Q: A tyrosine on a beta strand sits in the site this nanobody faces on an Enterocloster CheW-like domain-containing protein. How do the two chains meet?

Target: MEKGICIFGRESAMKESFLCYESGDSLFLIMLDAVLHILEAPADGQECVKFQDHEIPVQDFCRRFGGCPREESRYAVLLKAGDRLGGFLAEQILGVCELEVESFKVLPREVRGQANAFLQEAVWVETAGSYGFLVDSEKLF

Starting nanobody: QVQLVESGGGLVQVGGSLRLSCVVSGSTFGDYNMGWYRQAPGKRREMVADIIGDDITFYAGSVKGRFTISRDNAKKTSYLQMNNVKPEDTGVYYCRLGFFDSYWGQGTQVTVSS

This is the structural model for those sequences.
């Protein structure tokens, strides 16, 4: 291991890329490699979007948490979790951020319930000046 | 109908300390995060501190090491201990309750004077 190459560099080896988005008054993060595509939100009352040859069900975070009206969601974020497809609605896409995996904090059991089971971790997001919740795509569906 | 009432604001000298309180009524307290935000004149409202459950805390970089958030679930109260205050800490401080949709207090003024 000579200069300029670091196999176990602390600064680079522990970061992952996440899509950062807003829904309600909260910031959310999802691993970028789970994101298939971003579409306009479907018409109010529709529970699916079409992508290629698939009908993909979308989750409405506002309904799930009793939050903002559906019409404030502008985007459907499509996901792949294993061999399953799904998605969720977002009000605003802020972009992609790189975050250190070790900076995530596990949420205590007393704030986790059935409605938010897919939210198990939170992290400070410097570019947003706020913290966000990690969406576990495997638990979303 | 959830109500949040802030108290403890006022005038404080640079380098001094102040403790803000936020009492919540009309809701279930234990499943929400509680936070403090502030807005200085001519600036947007910014996050100051947040506590999730009993012990997960986040702080804005400008207050880290100087401010401490805590909560007392039996009293349905959140506290912001402000130490070593600076002129840039001047603003209206708002209490927040909730994850997605938030309930907000009406704000309490903190003014830091030299």
């Amino acid at each position: 291991m000579e200069k300029g190459i670091c196999i176990f560099g602390r600064e680079s080896a522990m970061k992952e890329s996440f899509l950062c988005y807003e829904s309600g008054d909260s910031l959310f993060l999802i691993m970028l490699d789970a994101v298939l595509h971003i579409l306009e939100a479907p018409a109010d009352g529709q529970e699916c979007v079409k992508f290629q040859d698939h009908e993909i069900p979308v989750q409405d975070f506002c309904r799930r948490f009793g939050g903002c009206p559906r019409e404030e969601s502008r985007y459907a974020v499509l996901l792949k979790a294993g061999d399953r497809l799904g998605g969720f609605l977002a009000e605003q896409i802020l972009g992609v951020c790189e975050l250190e995996v070790e900076s995530f904090k596990v949420l205590p059991r007393e704030v986790r319930g059935q409605a938010n089971a897919f939210l198990q971790e939170a992290v400070w997001v410097e570019t947003a000046g706020s913290y966000g919740f990690l969406v576990d795509s495997e638990k979303l569906f | 109908q959830v109500q949040l009432v802030e108290s403890g604001g006022g005038l404080v000298q640079v380098g001094g300390s102040l403790r803000l309180s936020c009492v919540v009524s009309g809701s279930t307290f234990g499943d929400y995060n509680m936070g403090w935000y502030r807005q200085a004149p001519g600036k947007r409202r910014e996050m100051v501190a947040d506590i999730i459950g009993d012990d997960i805390t986040f702080y804005a970089g400008s207050v880290k090491g100087r401010f401490t958030i805590s909560r007392d679930n039996a009293k349905k109260t959140s506290y912001l201990q402000m130490n070593n205050v600076k002129p840039e800490d001047t603003g209206v401080y708002y209490c927040r309750l909730g994850f997605f949709d938030s309930y907000w207090g009406q704000g309490t003024q903190v003014t830091v004077s030299s």

A: Every structure and outcome here is computed, with nothing measured. Numbering runs sequentially along each chain. That tyrosine, target Tyr131, hydrogen-bonds with binder Asn33 and Asp50 and lies against binder Met47, Ile52 and Phe58. The nanobody's third binding loop, CDR3, reaches target Asp25, Ser26 and Phe65. The best design so far serves as the template for each mutant.

Q: What comes of proline in place of Phe100 with asparagine in place of Asp101, in CDR3?

A: The mutant ranks higher and becomes the template. Phe100 rests on target Ser26, Phe28, Phe61 and Phe65; the smaller proline keeps Phe65 and makes a backbone hydrogen bond to Ser26. Binder position 101 shifts its hydrogen bonding from the target backbone at Gly67 and Cys68 to that at Phe65. Proline may stiffen the loop, but neither edit can be credited alone.

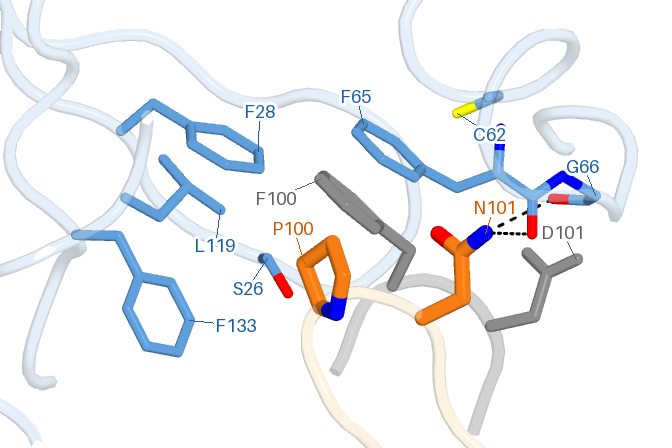
Proline in place of Phe100 and asparagine in place of Asp101 near target Ser26 and Phe65, with old side chains gray, new ones orange and target residues blue. Dashes in these pictures mark polar contacts in a single prediction; the description keeps to bonds found in a majority of the models.

Q: And valine in place of Ser102, next along?

A: Computed binding goes down. Serine sits against target Asp25, whereas valine only grazes target Gly24 and Ser26, and binder Thr57 loses its backbone hydrogen bond to target Lys105. A branched hydrocarbon may suit this polar patch poorly.

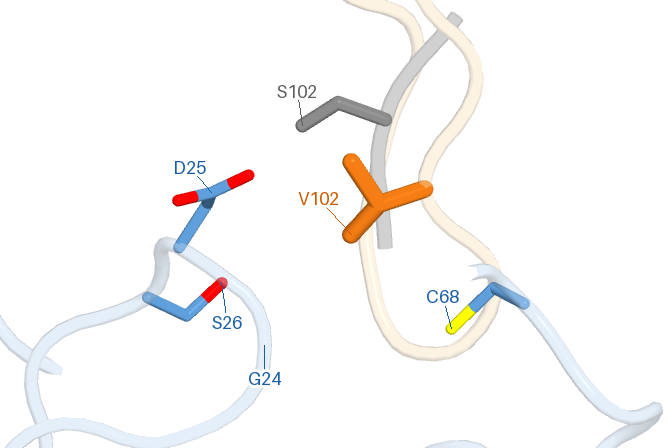
Valine in place of Ser102 near target Gly24, Asp25 and Ser26.

Q: What about leucine in place of Phe58, in CDR2?

A: It underperforms badly in silico, with no reliable placement on the target. The phenylalanine lies against target Lys105, Ala122, Val123, Trp124 and Tyr131. Leucine is also hydrophobic, but probably cannot cover that surface as a flat ring does.

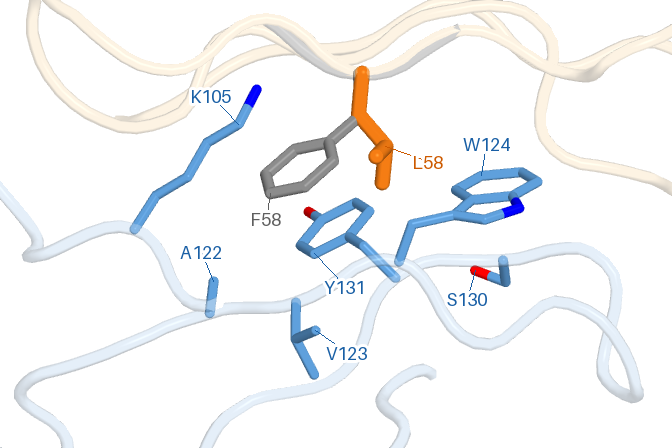
Leucine in place of Phe58, overlaid on the template's pose near target Trp124 and Tyr131.

Q: Leucine in place of Asp50 in CDR2, plus glycine in place of Ser102?

A: The predicted effect is strongly negative, and the complex is uncertain. The edits remove the carboxylate that hydrogen-bonds to target Tyr131 and the side chain touching target Asp25. Either loss could matter.

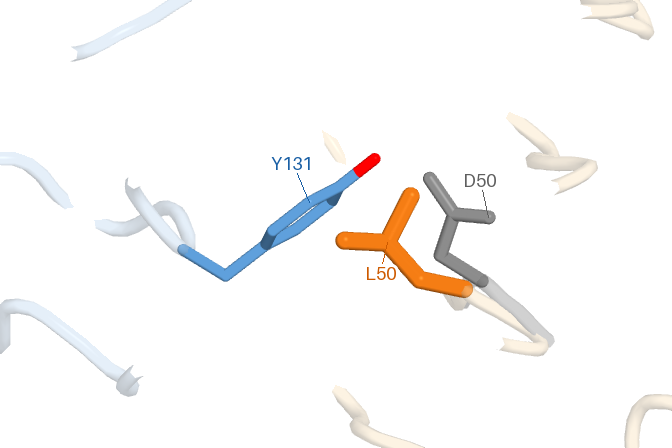
Leucine in place of Asp50, overlaid on the template's pose near target Tyr131.

Q: How does CDR3 take arginine in place of Phe99 with glycine in place of Pro100?

A: This mutant ranks far lower and has no dependable pose. Phe99 nestles among target Leu107, Asn116, Leu119 and Phe133, a largely nonpolar group. A charge there could be costly, as could a looser loop.

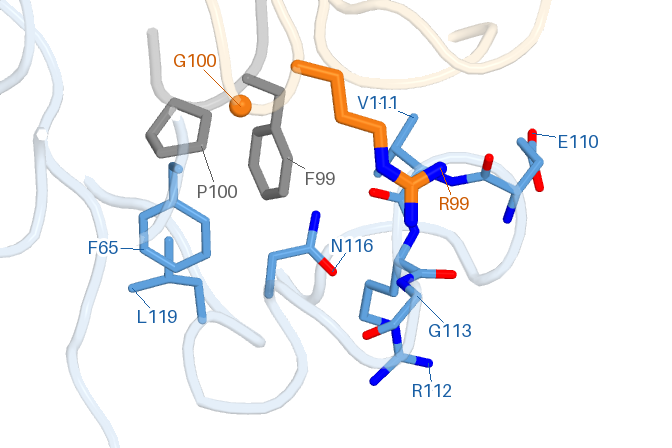
Arginine in place of Phe99 and glycine in place of Pro100, overlaid on the template's pose near target Phe65, Asn116 and Leu119.

Q: Glutamate in place of Gly53, in CDR2?

A: Computed binding goes down sharply, leaving the orientation unresolved. The glycine just brushes target Pro108, Glu110 and Val111, so an acidic side chain might crowd them or repel Glu110.

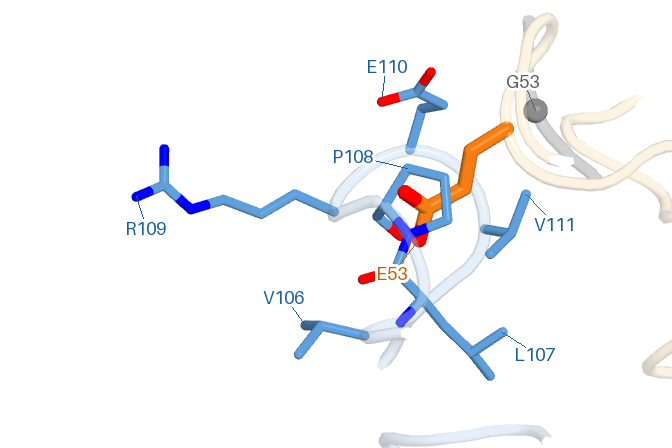
Glutamate in place of Gly53, overlaid on the template's pose near target Pro108, Glu110 and Val111.

Q: And aspartate in place of Gly53?

A: It also ranks far lower, without a trustworthy pose. Shortening the acid is no remedy, and since both edits add bulk and charge, the two explanations remain open.

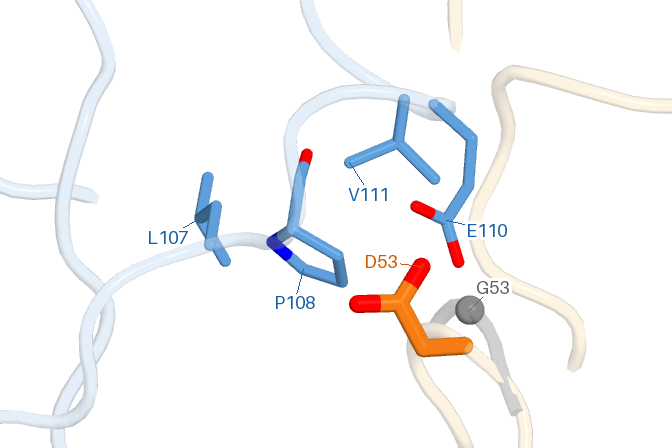
Aspartate in place of Gly53, overlaid on the template's pose near target Pro108, Glu110 and Val111.

Q: What of serine in place of Ile52 in CDR2, with tyrosine in place of Phe99?

A: The pair underperforms heavily in silico, and no clear complex emerges. Ile52 leans on target Leu107, Val111 and Tyr131. Serine gives up that nonpolar bulk, while tyrosine brings a hydroxyl toward a greasy patch; either may be responsible.

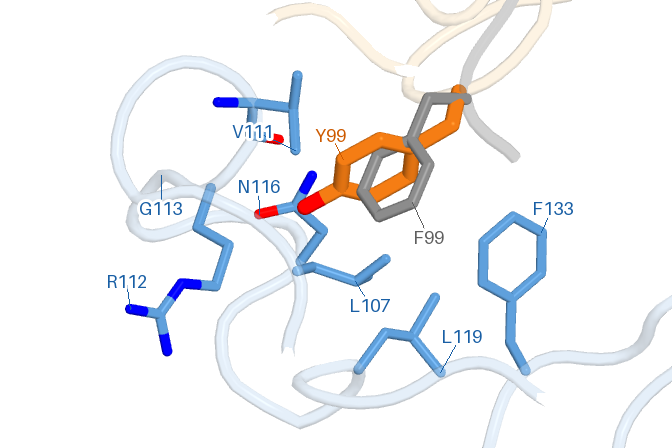
Tyrosine in place of Phe99, overlaid on the template's pose near target Leu107, Leu119 and Phe133.

Q: Alanine in place of Asn33, in CDR1?

A: Computed binding goes up, and the edit joins the template. The hydrogen bond to target Tyr131 disappears and alanine scarcely reaches that residue, but binder Phe99 gains contact with target Val111. The smaller side chain may let neighbouring nonpolar surfaces settle together, outweighing the lost bond.

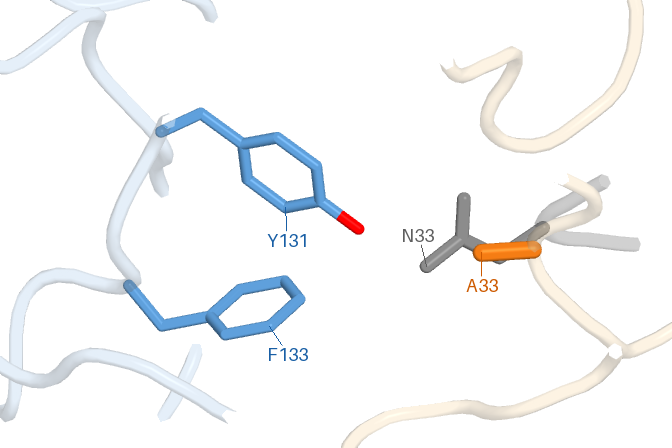
Alanine in place of Asn33 near target Tyr131 and Phe133.

Q: What does histidine in place of Phe99 do?

A: Its predicted effect is large and negative, with the binder's placement in doubt. Phe99 now touches target Leu107, Val111, Asn116 and Phe133. This lone edit suggests that a smaller, more polar ring cannot satisfy that patch.

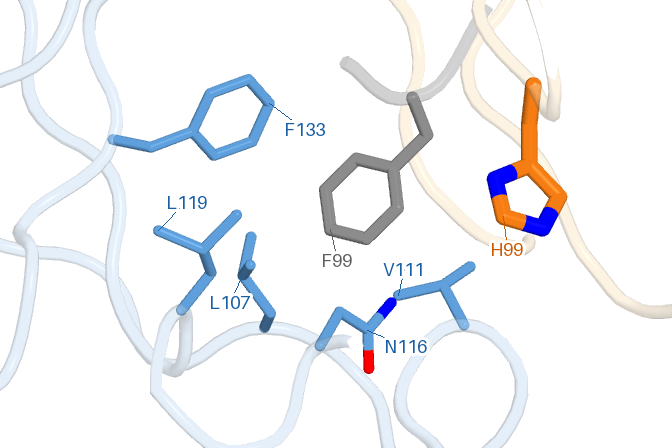
Histidine in place of Phe99, overlaid on the template's pose near target Leu107, Val111 and Phe133.

Q: Aspartate in place of Phe58?

A: The mutant ranks far lower and cannot be placed reliably. Any attraction to target Lys105 apparently fails to repay the loss of a ring against target Trp124 and Tyr131.

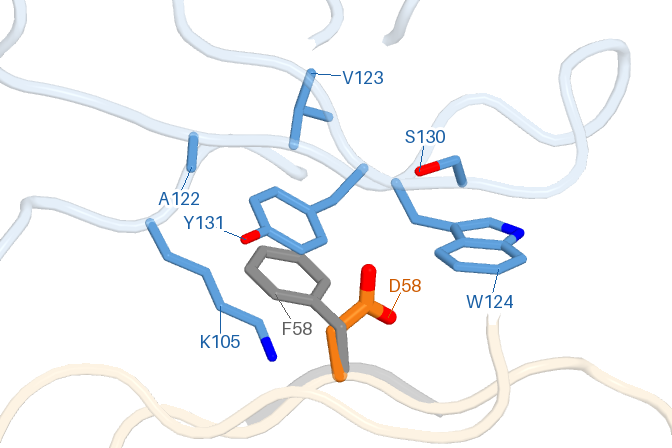
Aspartate in place of Phe58, overlaid on the template's pose near target Lys105, Trp124 and Tyr131.

Q: Histidine in place of both Asp31, in CDR1, and Ser102?

A: Together they underperform in silico. Binder position 31 loses its faint touch on target Glu110 and Val111. His102 hydrogen-bonds with target Gly24, Asp25 and Ser26, where serine bonds only to Asp25, but binder Arg96 loses its bond to the Asp25 backbone. That trade may be unfavourable, though the contacts do not settle the cause.

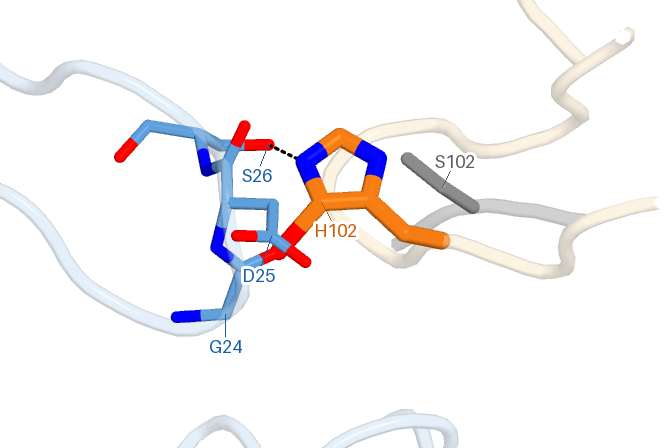
Histidine in place of Ser102 near target Gly24, Asp25 and Ser26.

Q: And glycine in place of Pro100 by itself?

A: Computed binding goes down. The backbone hydrogen bond to target Ser26 survives, but contact with target Phe28 and Phe65 is gone. Proline's ring seems to supply useful nonpolar surface, and perhaps rigidity.

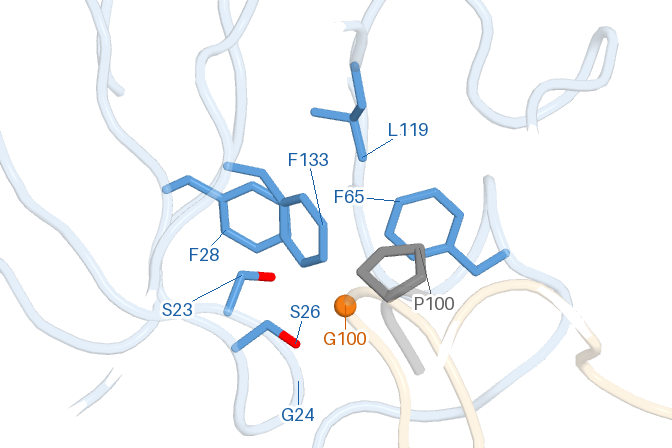
Glycine in place of Pro100 near target Ser26, Phe28 and Phe65.

Q: Phenylalanine in place of Asp31, with tyrosine in place of Phe58?

A: They rank far lower, with no convincing pose. A new hydroxyl might disturb the fit around target Trp124, or a bulky ring might crowd target Glu110 and Val111. The effects cannot be separated.

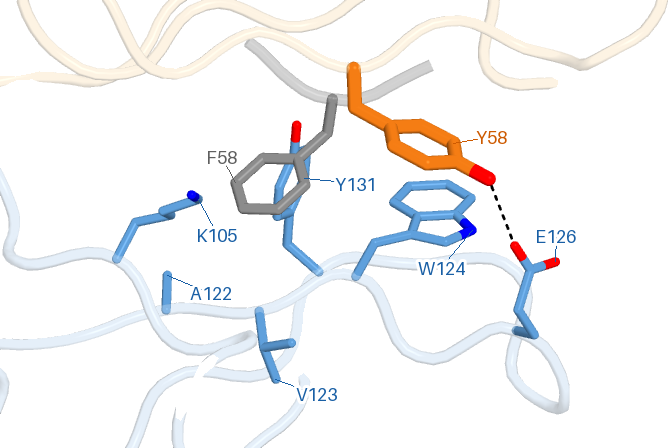
Tyrosine in place of Phe58 near target Lys105, Trp124 and Tyr131.

Q: How about serine in place of Asp54, in CDR2?

A: The predicted effect is positive, making this the template. Aspartate holds a negative charge close to target Glu110, whereas serine hydrogen-bonds to it. A likely repulsion thus gives way to an attraction.

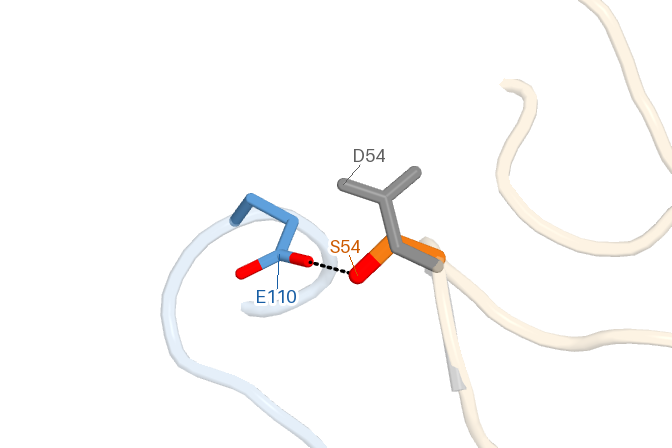
Serine in place of Asp54 near target Glu110.

Q: Aspartate in place of Ser54, with glycine in place of Ser102?

A: Computed binding goes down steeply. Neither new residue keeps a steady contact, so the hydrogen bonds to target Glu110 and Asp25 vanish, and binder Arg96 also lets go of Asp25. Binder Pro100 gains contact with target Phe28, Leu119 and Phe133, evidently too little to compensate. Both edits may contribute.

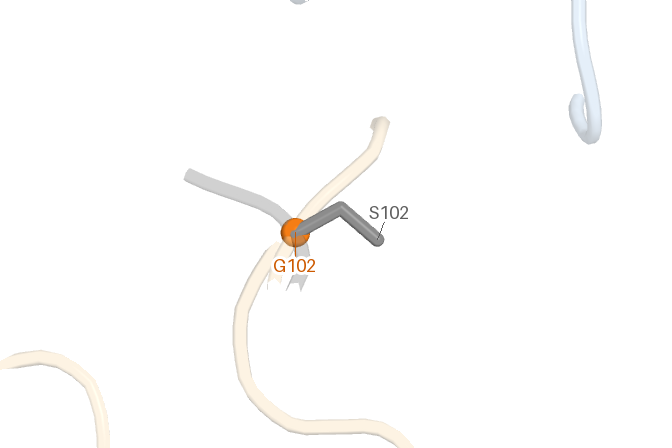
Glycine in place of Ser102, with the template overlaid on the mutant's pose and no target residue near enough to draw.

Q: Which design comes out best overall?

A: The one carrying Ala33, Ser54, Pro100 and Asn101. It ranks far higher than the start, and its predicted interface is moderately confident.

Its sequence: QVQLVESGGGLVQVGGSLRLSCVVSGSTFGDYAMGWYRQAPGKRREMVADIIGSDITFYAGSVKGRFTISRDNAKKTSYLQMNNVKPEDTGVYYCRLGFPNSYWGQGTQVTVSS

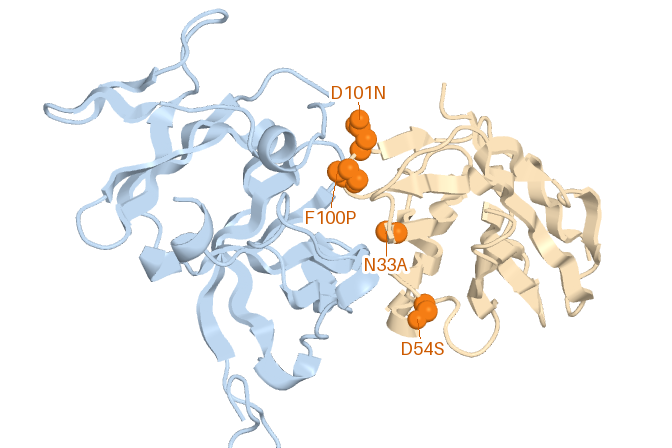
The whole final complex, with the target pale blue, the binder pale orange and side chains that differ from the start as orange spheres.

Q: What does this target want from a binder?

A: The predictions favor a nonpolar core: binder Phe58 and Met47 against target Trp124 and Tyr131, binder Ile52 against target Leu107 and Val111, and binder Phe99 against target Leu119 and Phe133. Binder Asp50 retains its hydrogen bond to target Tyr131, a small alanine suits binder position 33, and binder Pro100 covers target Phe65. At the edges they favor small hydrogen-bonding side chains, with binder Ser54 meeting target Glu110, and binder Ser102 joining Arg96 at target Asp25.

On the binder, they disfavor acids at 53 or 54, leucine or aspartate at 58, a more polar side chain at 99, glycine at 100 and valine at 102.